# Side-chain swaps in a nanobody directed at coenzyme PQQ synthesis protein D

The target was bacterial coenzyme PQQ synthesis protein D. Its site combined a strand, Lys41 to Leu45, and the flanking loops with a helical surface that included Val48, Asp83, Glu86, Phe87 and Glu90.

Target sequence: MFPTEYHMTRVYRQGENIVSRNVAGESLLVPIRGHVADMQKIFALDPVGEFIWNHLDGKLSLNDVLDELLETFPVDRDLAGKDLTEFIDELFQASLIEEVT

Starting nanobody: EVQLLESGGGLVQPGGSLRLSCAASGRTEILEATAWFRQAPGKERELVSEITRDGSTNYADSVKGRFTISRDNSKNTLYLQMNSLKPEDTAVYYCNALEPLILFKILYWGQGTLVTVSS

Modelled complex:
Amino acid sequence: MFPTEYHMTRVYRQGENIVSRNVAGESLLVPIRGHVADMQKIFALDPVGEFIWNHLDGKLSLNDVLDELLETFPVDRDLAGKDLTEFIDELFQASLIEEVT
Amino acid sequence: EVQLLESGGGLVQPGGSLRLSCAASGRTEILEATAWFRQAPGKERELVSEITRDGSTNYADSVKGRFTISRDNSKNTLYLQMNSLKPEDTAVYYCNALEPLILFKILYWGQGTLVTVSS
Repeated sequence: MFPTEYHMTRVYRQGENIVSRNVAGESLLVPIRGHVADMQKIFALDPVGEFIWNHLDGKLSLNDVLDELLETFPVDRDLAGKDLTEFIDELFQASLIEEVT
Repeated sequence: EVQLLESGGGLVQPGGSLRLSCAASGRTEILEATAWFRQAPGKERELVSEITRDGSTNYADSVKGRFTISRDNSKNTLYLQMNSLKPEDTAVYYCNALEPLILFKILYWGQGTLVTVSS
């Protein structure tokens, strides 16, 4: 599915069963299944990814997150939008985030 | 998805040798690096050795000259040859693989294989 303006009006939040820990400047995301961390697949966010992750609060749309990203990092809007939507799709497919409806 | 399965652990006397194997399955062509980590009781998991896609290797100081990492791409298998084993090498050894993605990376882990070095 290609990104569209309709996609950018969606709102996402961090999954409830995801524990995060900062190690050496990277945020590590670990899914929890029941009472046990799933240590077989761990996600390590770079600084831009961490910034986006921290803005997935269930209130900001992806357009809002993109605006915050552009105010913080010196990046081109079209490239940042493409990277943001691709990142969100990957997080969603990995069950790390939820869409708020 | 990538799955990793370790084997070759066991009980060995000091000065002995073991070879660990890690069979990788799934889309292994997307991996940028593979590695061995270990975790001793009461300690944090530590890097033992890694080998990148281009064949470059790296070793923890504590194992240099004794351990050798290698890879057989035809079998999708990572190896750790461990020689001159010491009691302090006792740990659960984990296979690890890295998949780079946009703005993050995925770290895949096996379930581990126990190595006990004891007289």

Nothing was measured; all structures and binding outcomes were computed. In the starting model, the binder's third complementarity-determining loop (CDR3) ran along the target strand. Binder residues 103, 105, 107 and 109 formed backbone hydrogen bonds with target Asp46, Ala44, Ile42 and Gln40, respectively. Each variant was made from, and compared with, the best design so far, termed the working design.

## Arg102 and Tyr106

With arginine in place of Ile102 and tyrosine in place of Ile106, predicted affinity fell sharply. Ile102 had lain against target Asp83, Glu86 and Phe87, and Ile106 against target Lys41 and Phe43. The larger replacements may have crowded the site, but no reliable pose emerged.

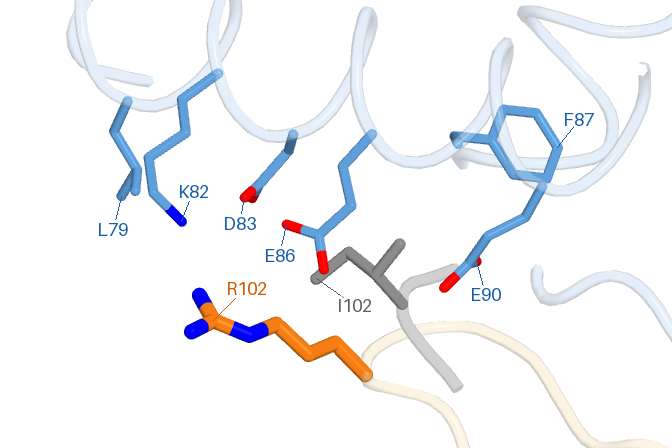
Arginine (orange) in place of Ile102 (gray), overlaid on the earlier pose, with target Asp83, Glu86 and Phe87 (blue). In every panel, a dashed line is a polar contact in that particular model; the text follows the consensus of the predictions, so the two can differ.

## Val106, Phe107 and Ile108

Versus the working design, the variant with valine in place of Ile106, phenylalanine in place of Leu107 and isoleucine in place of Tyr108 was predicted to bind far more weakly. This stretch had covered target Lys41 to Phe43. Its new placement was uncertain, leaving the loss unexplained.

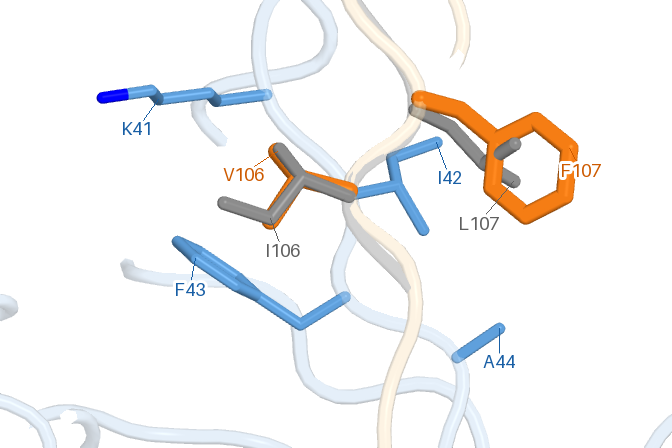
The Phe107 and Val106 swaps beside target Lys41 to Ala44.

## Gly103, Thr105 and Val106

Glycine in place of Leu103, threonine in place of Lys105 and valine in place of Ile106 were flagged for a large predicted loss. Leu103 had touched target Asp46, Val48 and Phe87, while Lys105 formed a salt bridge with target Glu26. No dependable complex resulted, though glycine presumably forfeited that packing.

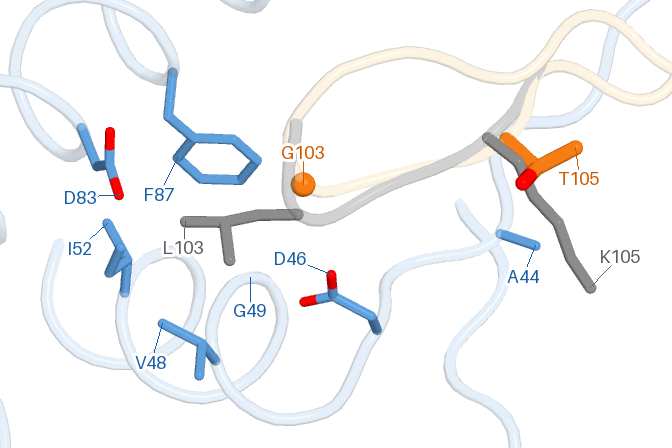
The Gly103 and Thr105 swaps with target Ala44, Val48 and Phe87.

## Pro104

Given proline in place of Phe104, the binder was expected to bind much less strongly, and it could not be placed confidently. Phe104 had nestled among target Phe43, Leu45, Phe87 and Glu90. Proline probably underfilled this largely hydrophobic pocket and distorted the backbone.

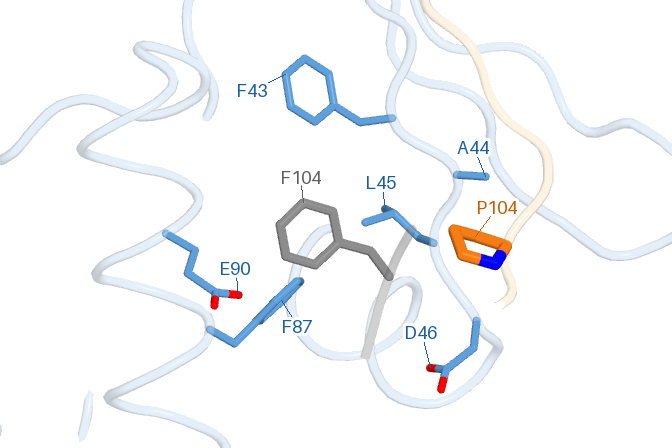
The Pro104 swap, overlaid on the earlier pose, with target Phe43, Leu45 and Phe87.

## Ala101, Met106 and Pro107

Alanine in place of Leu101, methionine in place of Ile106 and proline in place of Leu107 gave far weaker modelled binding, with no settled pose. The original residues had contacted target Glu90 and Lys41 to Phe43. Proline lacks an amide hydrogen and may have disrupted backbone pairing with target Ile42.

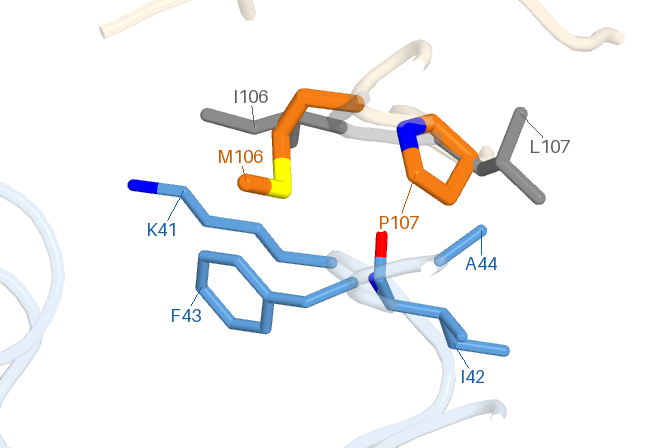
The Pro107 and Met106 swaps, overlaid on the earlier pose, with target Lys41 to Ala44.

## Val106

When the binder carried only valine in place of Ile106, its predicted affinity rose, and this became the working design. Valine, one carbon smaller but likewise branched and suited to strands, still touched target Lys41 and Phe43. Binder Glu1 stopped packing against target Lys41. These contacts did not explain the gain.

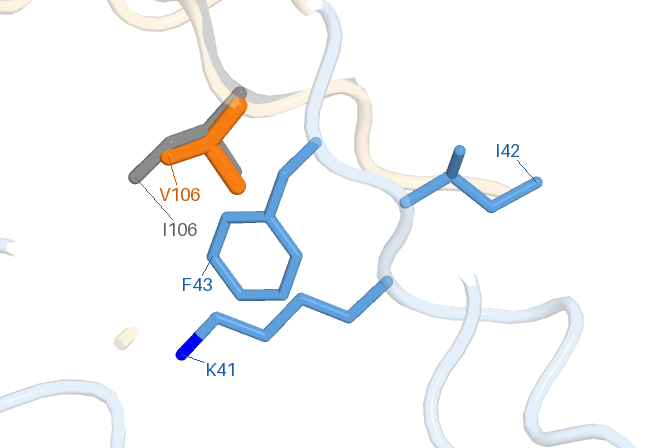
The Val106 swap with target Lys41, Ile42 and Phe43.

## Thr103 and Lys104

Against the new working design, threonine in place of Leu103 with lysine in place of Phe104 made a much weaker predicted binder, of uncertain orientation. Both original side chains had met target Phe87, and burying polar or charged groups there was probably costly.

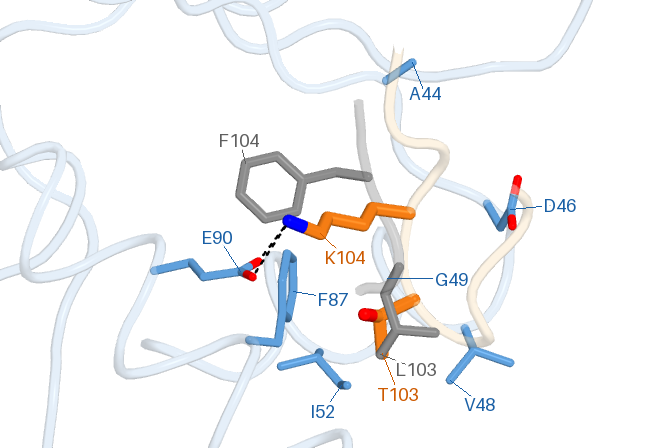
The Thr103 and Lys104 swaps with target Val48, Phe87 and Glu90.

## Lys101, Ile103 and Thr106

A large loss was predicted for lysine in place of Leu101, isoleucine in place of Leu103 and threonine in place of Val106. Their predecessors' contacts had included target Glu90, Val48 and Phe43, respectively. Without a trustworthy structure, the cause remained unclear.

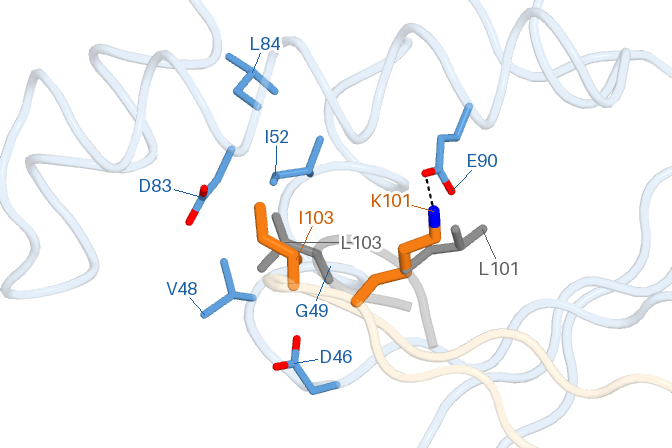
The Ile103 and Lys101 swaps with target Asp46, Val48 and Glu90.

## Trp107

With tryptophan in place of Leu107, the binder was expected to hold the target far less strongly. Leucine had both packed against target Ile42 and paired with its backbone. No convincing pose remained, suggesting that the bulky indole fitted poorly there.

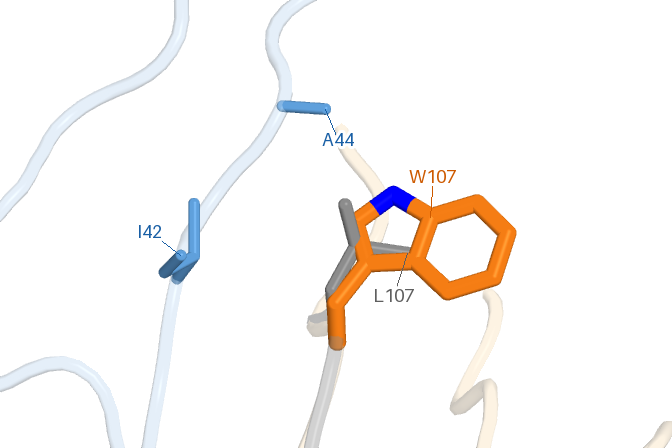
The Trp107 swap with target Ile42 and Ala44.

## Phe103, Thr106 and His108

Phenylalanine in place of Leu103, threonine in place of Val106 and histidine in place of Tyr108 left computed binding far weaker. The old residues had touched target Val48, Phe43 and Lys41, among others. The new contacts could not be established, so no single swap could be blamed.

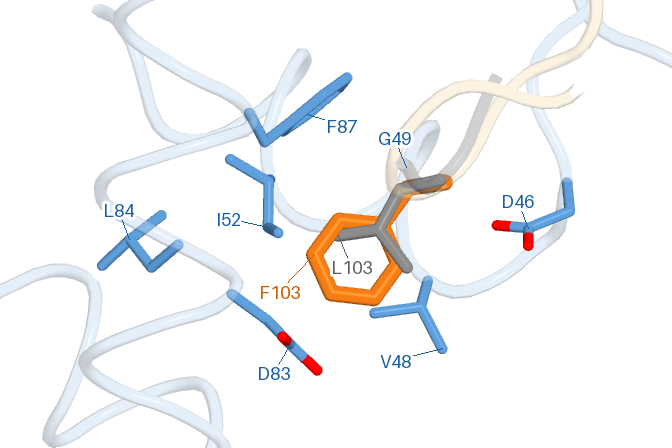
The Phe103 swap with target Val48, Ile52 and Phe87.

## Phe102, Tyr104 and Asp107

When the binder carried phenylalanine in place of Ile102, tyrosine in place of Phe104 and aspartate in place of Leu107, predicted affinity dropped steeply. The pose was unresolved. Bulk near target Glu86, a hydroxyl near target Leu45 or charge beside target Ile42 could each have contributed.

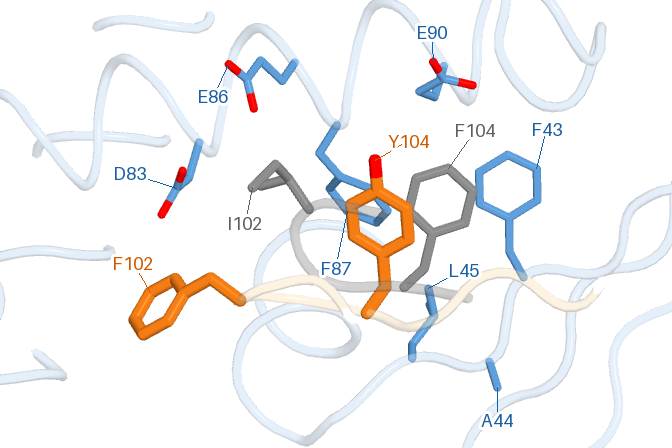
The Tyr104 and Phe102 swaps with target Phe43, Glu86 and Phe87.

## Thr103

Relative to the working design, threonine in place of Leu103 alone gave a far weaker predicted binder with no reliable placement. Shorter and more polar than leucine, threonine probably could not cover target Val48 and Phe87.

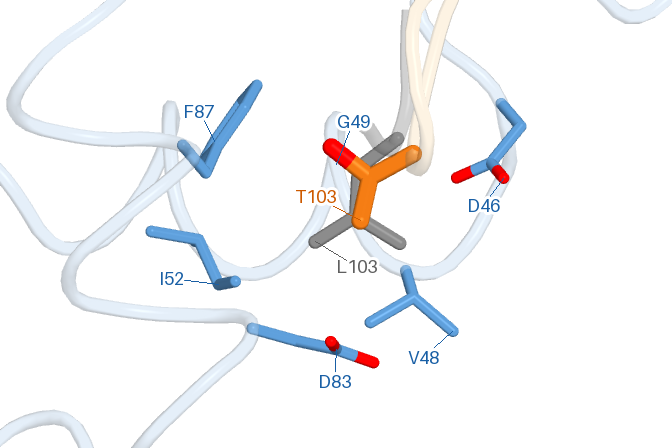
The Thr103 swap, overlaid on the earlier pose, with target Val48 and Phe87.

## Thr101 and Tyr106

Threonine in place of Leu101 and tyrosine in place of Val106 were flagged for a severe computed loss. Leu101 had rested on target Glu90, and Val106 on target Lys41 and Phe43. Both Tyr106 variants lacked a credible pose, hinting at limited room, although neither isolated that swap.

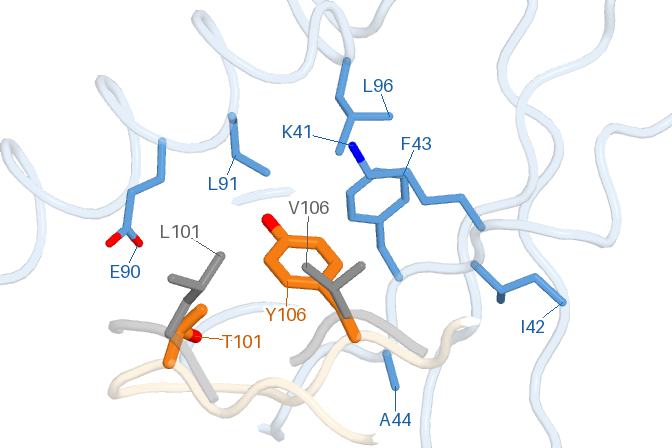
The Tyr106 and Thr101 swaps, overlaid on the earlier pose, with target Lys41, Phe43 and Glu90.

## Val102 and Asp107

Given valine in place of Ile102 and aspartate in place of Leu107, the binder was predicted to bind less strongly. Val102 preserved the contacts with target Asp83, Glu86 and Glu90. Asp107 kept the backbone bond to target Ile42 but no longer packed against it, the likelier source of the loss.

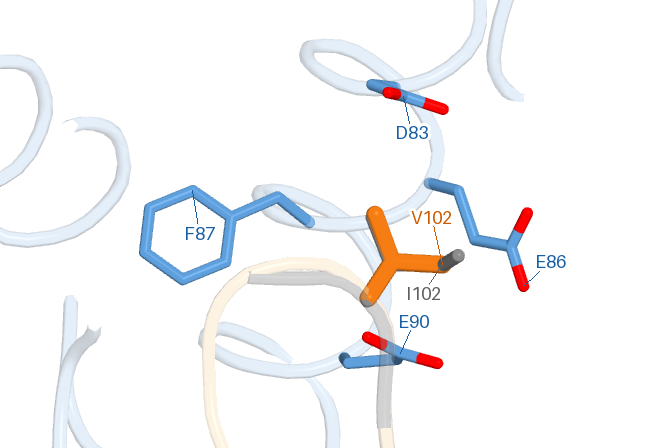
The Val102 swap with target Asp83, Glu86 and Glu90.

## Thr102 and Tyr103

Threonine in place of Ile102 and tyrosine in place of Leu103 gave tighter modelled binding, and both were carried forward. Thr102 added hydrogen bonds to target Glu86 and Glu90 and contact with target Phe87. Tyr103 retained leucine's contacts and also reached target Gly49, Ile52 and Asp83. A hydroxyl plausibly suited the acidic helix and a ring filled more space, but their contributions were not separated.

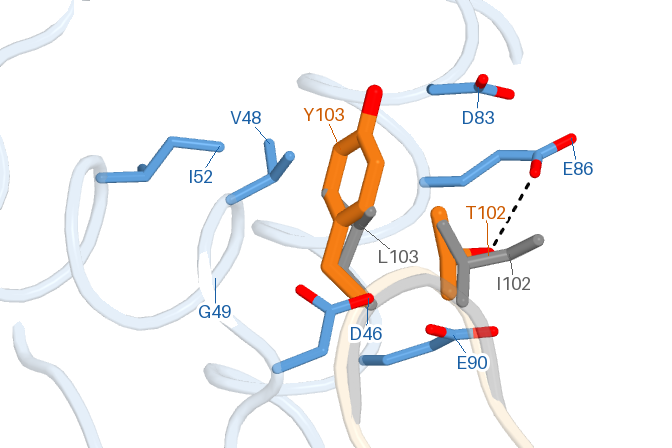
The Tyr103 and Thr102 swaps with target Ile52, Asp83, Glu86 and Glu90.

## Arg101, Tyr105 and Pro108

With arginine in place of Leu101, tyrosine in place of Lys105 and proline in place of Tyr108, predicted affinity fell greatly. Arg101 gained a salt bridge to target Glu90, but position 105 lost its bridge to target Glu26 and its packing against target Ala44. Pro108 made no lasting contact, and binder Thr102 loosened against the helix. These losses apparently outweighed the new charge pair.

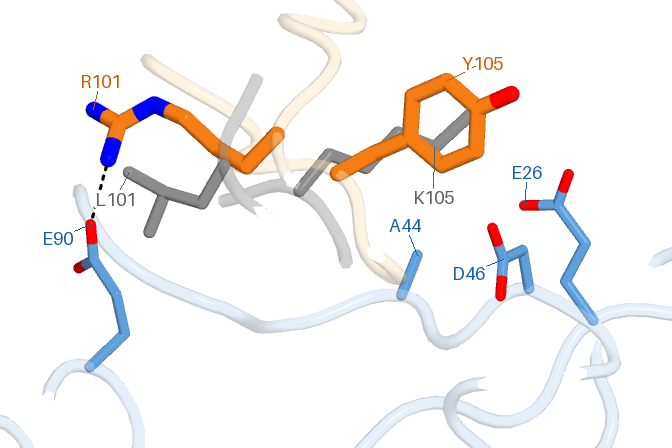
The Tyr105 and Arg101 swaps with target Glu26, Ala44 and Glu90.

## Phe103, Leu104 and Glu108

Versus the working design, phenylalanine in place of Tyr103, leucine in place of Phe104 and glutamate in place of Tyr108 made a weaker predicted binder. Phe103 kept tyrosine's contacts, and Glu108 added a salt bridge to target Lys41. However, Leu104 fell short of target Glu90 and Leu91, and binder Thr102 and Lys105 shed contacts. An underfilled pocket was one plausible cause.

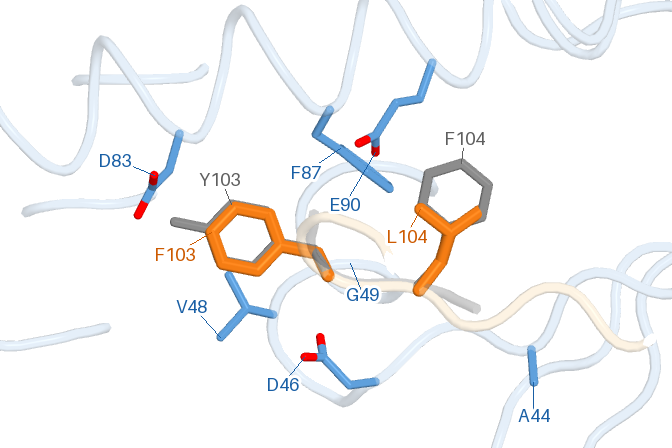
The Phe103 and Leu104 swaps with target Val48, Phe87 and Glu90.

## Asn101, Trp104 and Ile107

A large loss was computed for asparagine in place of Leu101, tryptophan in place of Phe104 and isoleucine in place of Leu107. Trp104 reached target Leu96 and hydrogen-bonded to target Glu90, while Ile107 packed against target Ile42. Yet Asn101 only grazed target Glu90, and binder Thr102 lost its hold on target Glu86 and Phe87. The indole may have displaced its neighbours.

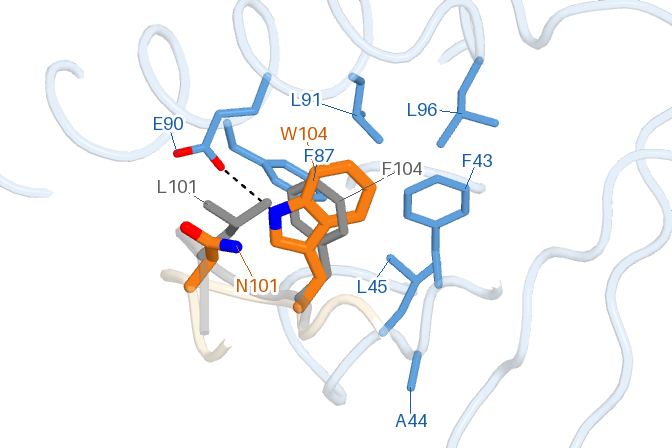
The Trp104 and Asn101 swaps with target Phe87, Glu90 and Leu96.

## Lys98, Met104 and Thr105

Given lysine in place of Leu98, methionine in place of Phe104 and threonine in place of Lys105, the binder was expected to bind more strongly, and all three swaps were kept. Position 98 made no persistent target contact before or after. Flexible, nonpolar Met104 matched phenylalanine's contacts. Thr105 retained only the backbone bond to target Ala44, giving up the salt bridge. Binder Leu107 gained packing against target Ile42 and Ala44, while binder Trp109 lost packing against target Gln40. The loop may have seated better, but no swap could be credited individually.

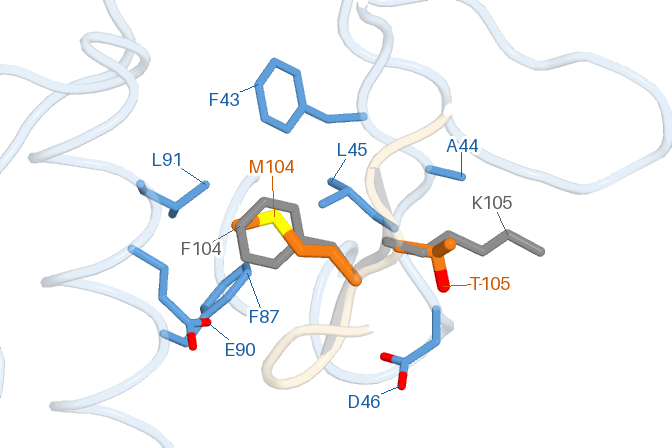
The Met104 and Thr105 swaps with target Phe43, Ala44, Phe87 and Leu91.

## The design with Lys98, Thr102, Tyr103, Met104, Thr105 and Val106

This last variant was the best overall, with a confidently modelled interface and far better predicted binding than the starting nanobody.

Final sequence: EVQLLESGGGLVQPGGSLRLSCAASGRTEILEATAWFRQAPGKERELVSEITRDGSTNYADSVKGRFTISRDNSKNTLYLQMNSLKPEDTAVYYCNAKEPLTYMTVLYWGQGTLVTVSS

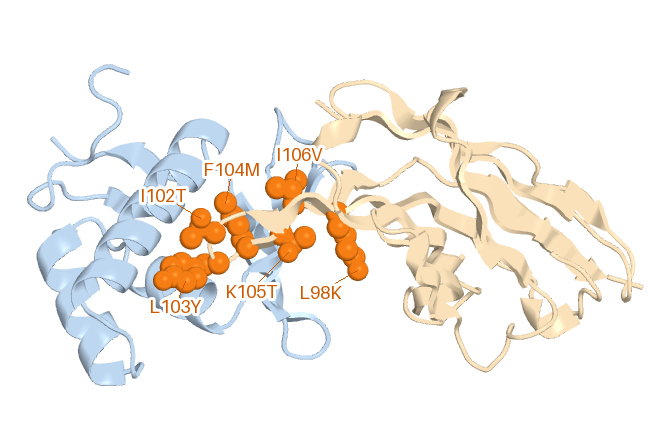
The final complex, with the target pale blue, the binder pale orange and the changed side chains as orange spheres.

The predictions favored a binder whose residues 103, 105, 107 and 109 paired with the target backbone, while positions 102 to 104 engaged the helices. The preferred combination placed a small hydrogen-bond donor at 102, beside target Glu86 and Glu90, an aromatic ring at 103, reaching target Ile52, and methionine or phenylalanine at 104, spanning target Phe43 to Leu91. Along the strand, compact valine suited 106 and leucine suited 107, whereas the salt bridge from 105 was dispensable. Binder Leu101 and Tyr108 were retained but never varied alone.

The clearest swaps to avoid were threonine at 103, proline at 104 and tryptophan at 107. Combined swaps also argued, less directly, against proline elsewhere in the paired stretch, bulk at 106 and negative charge at 107.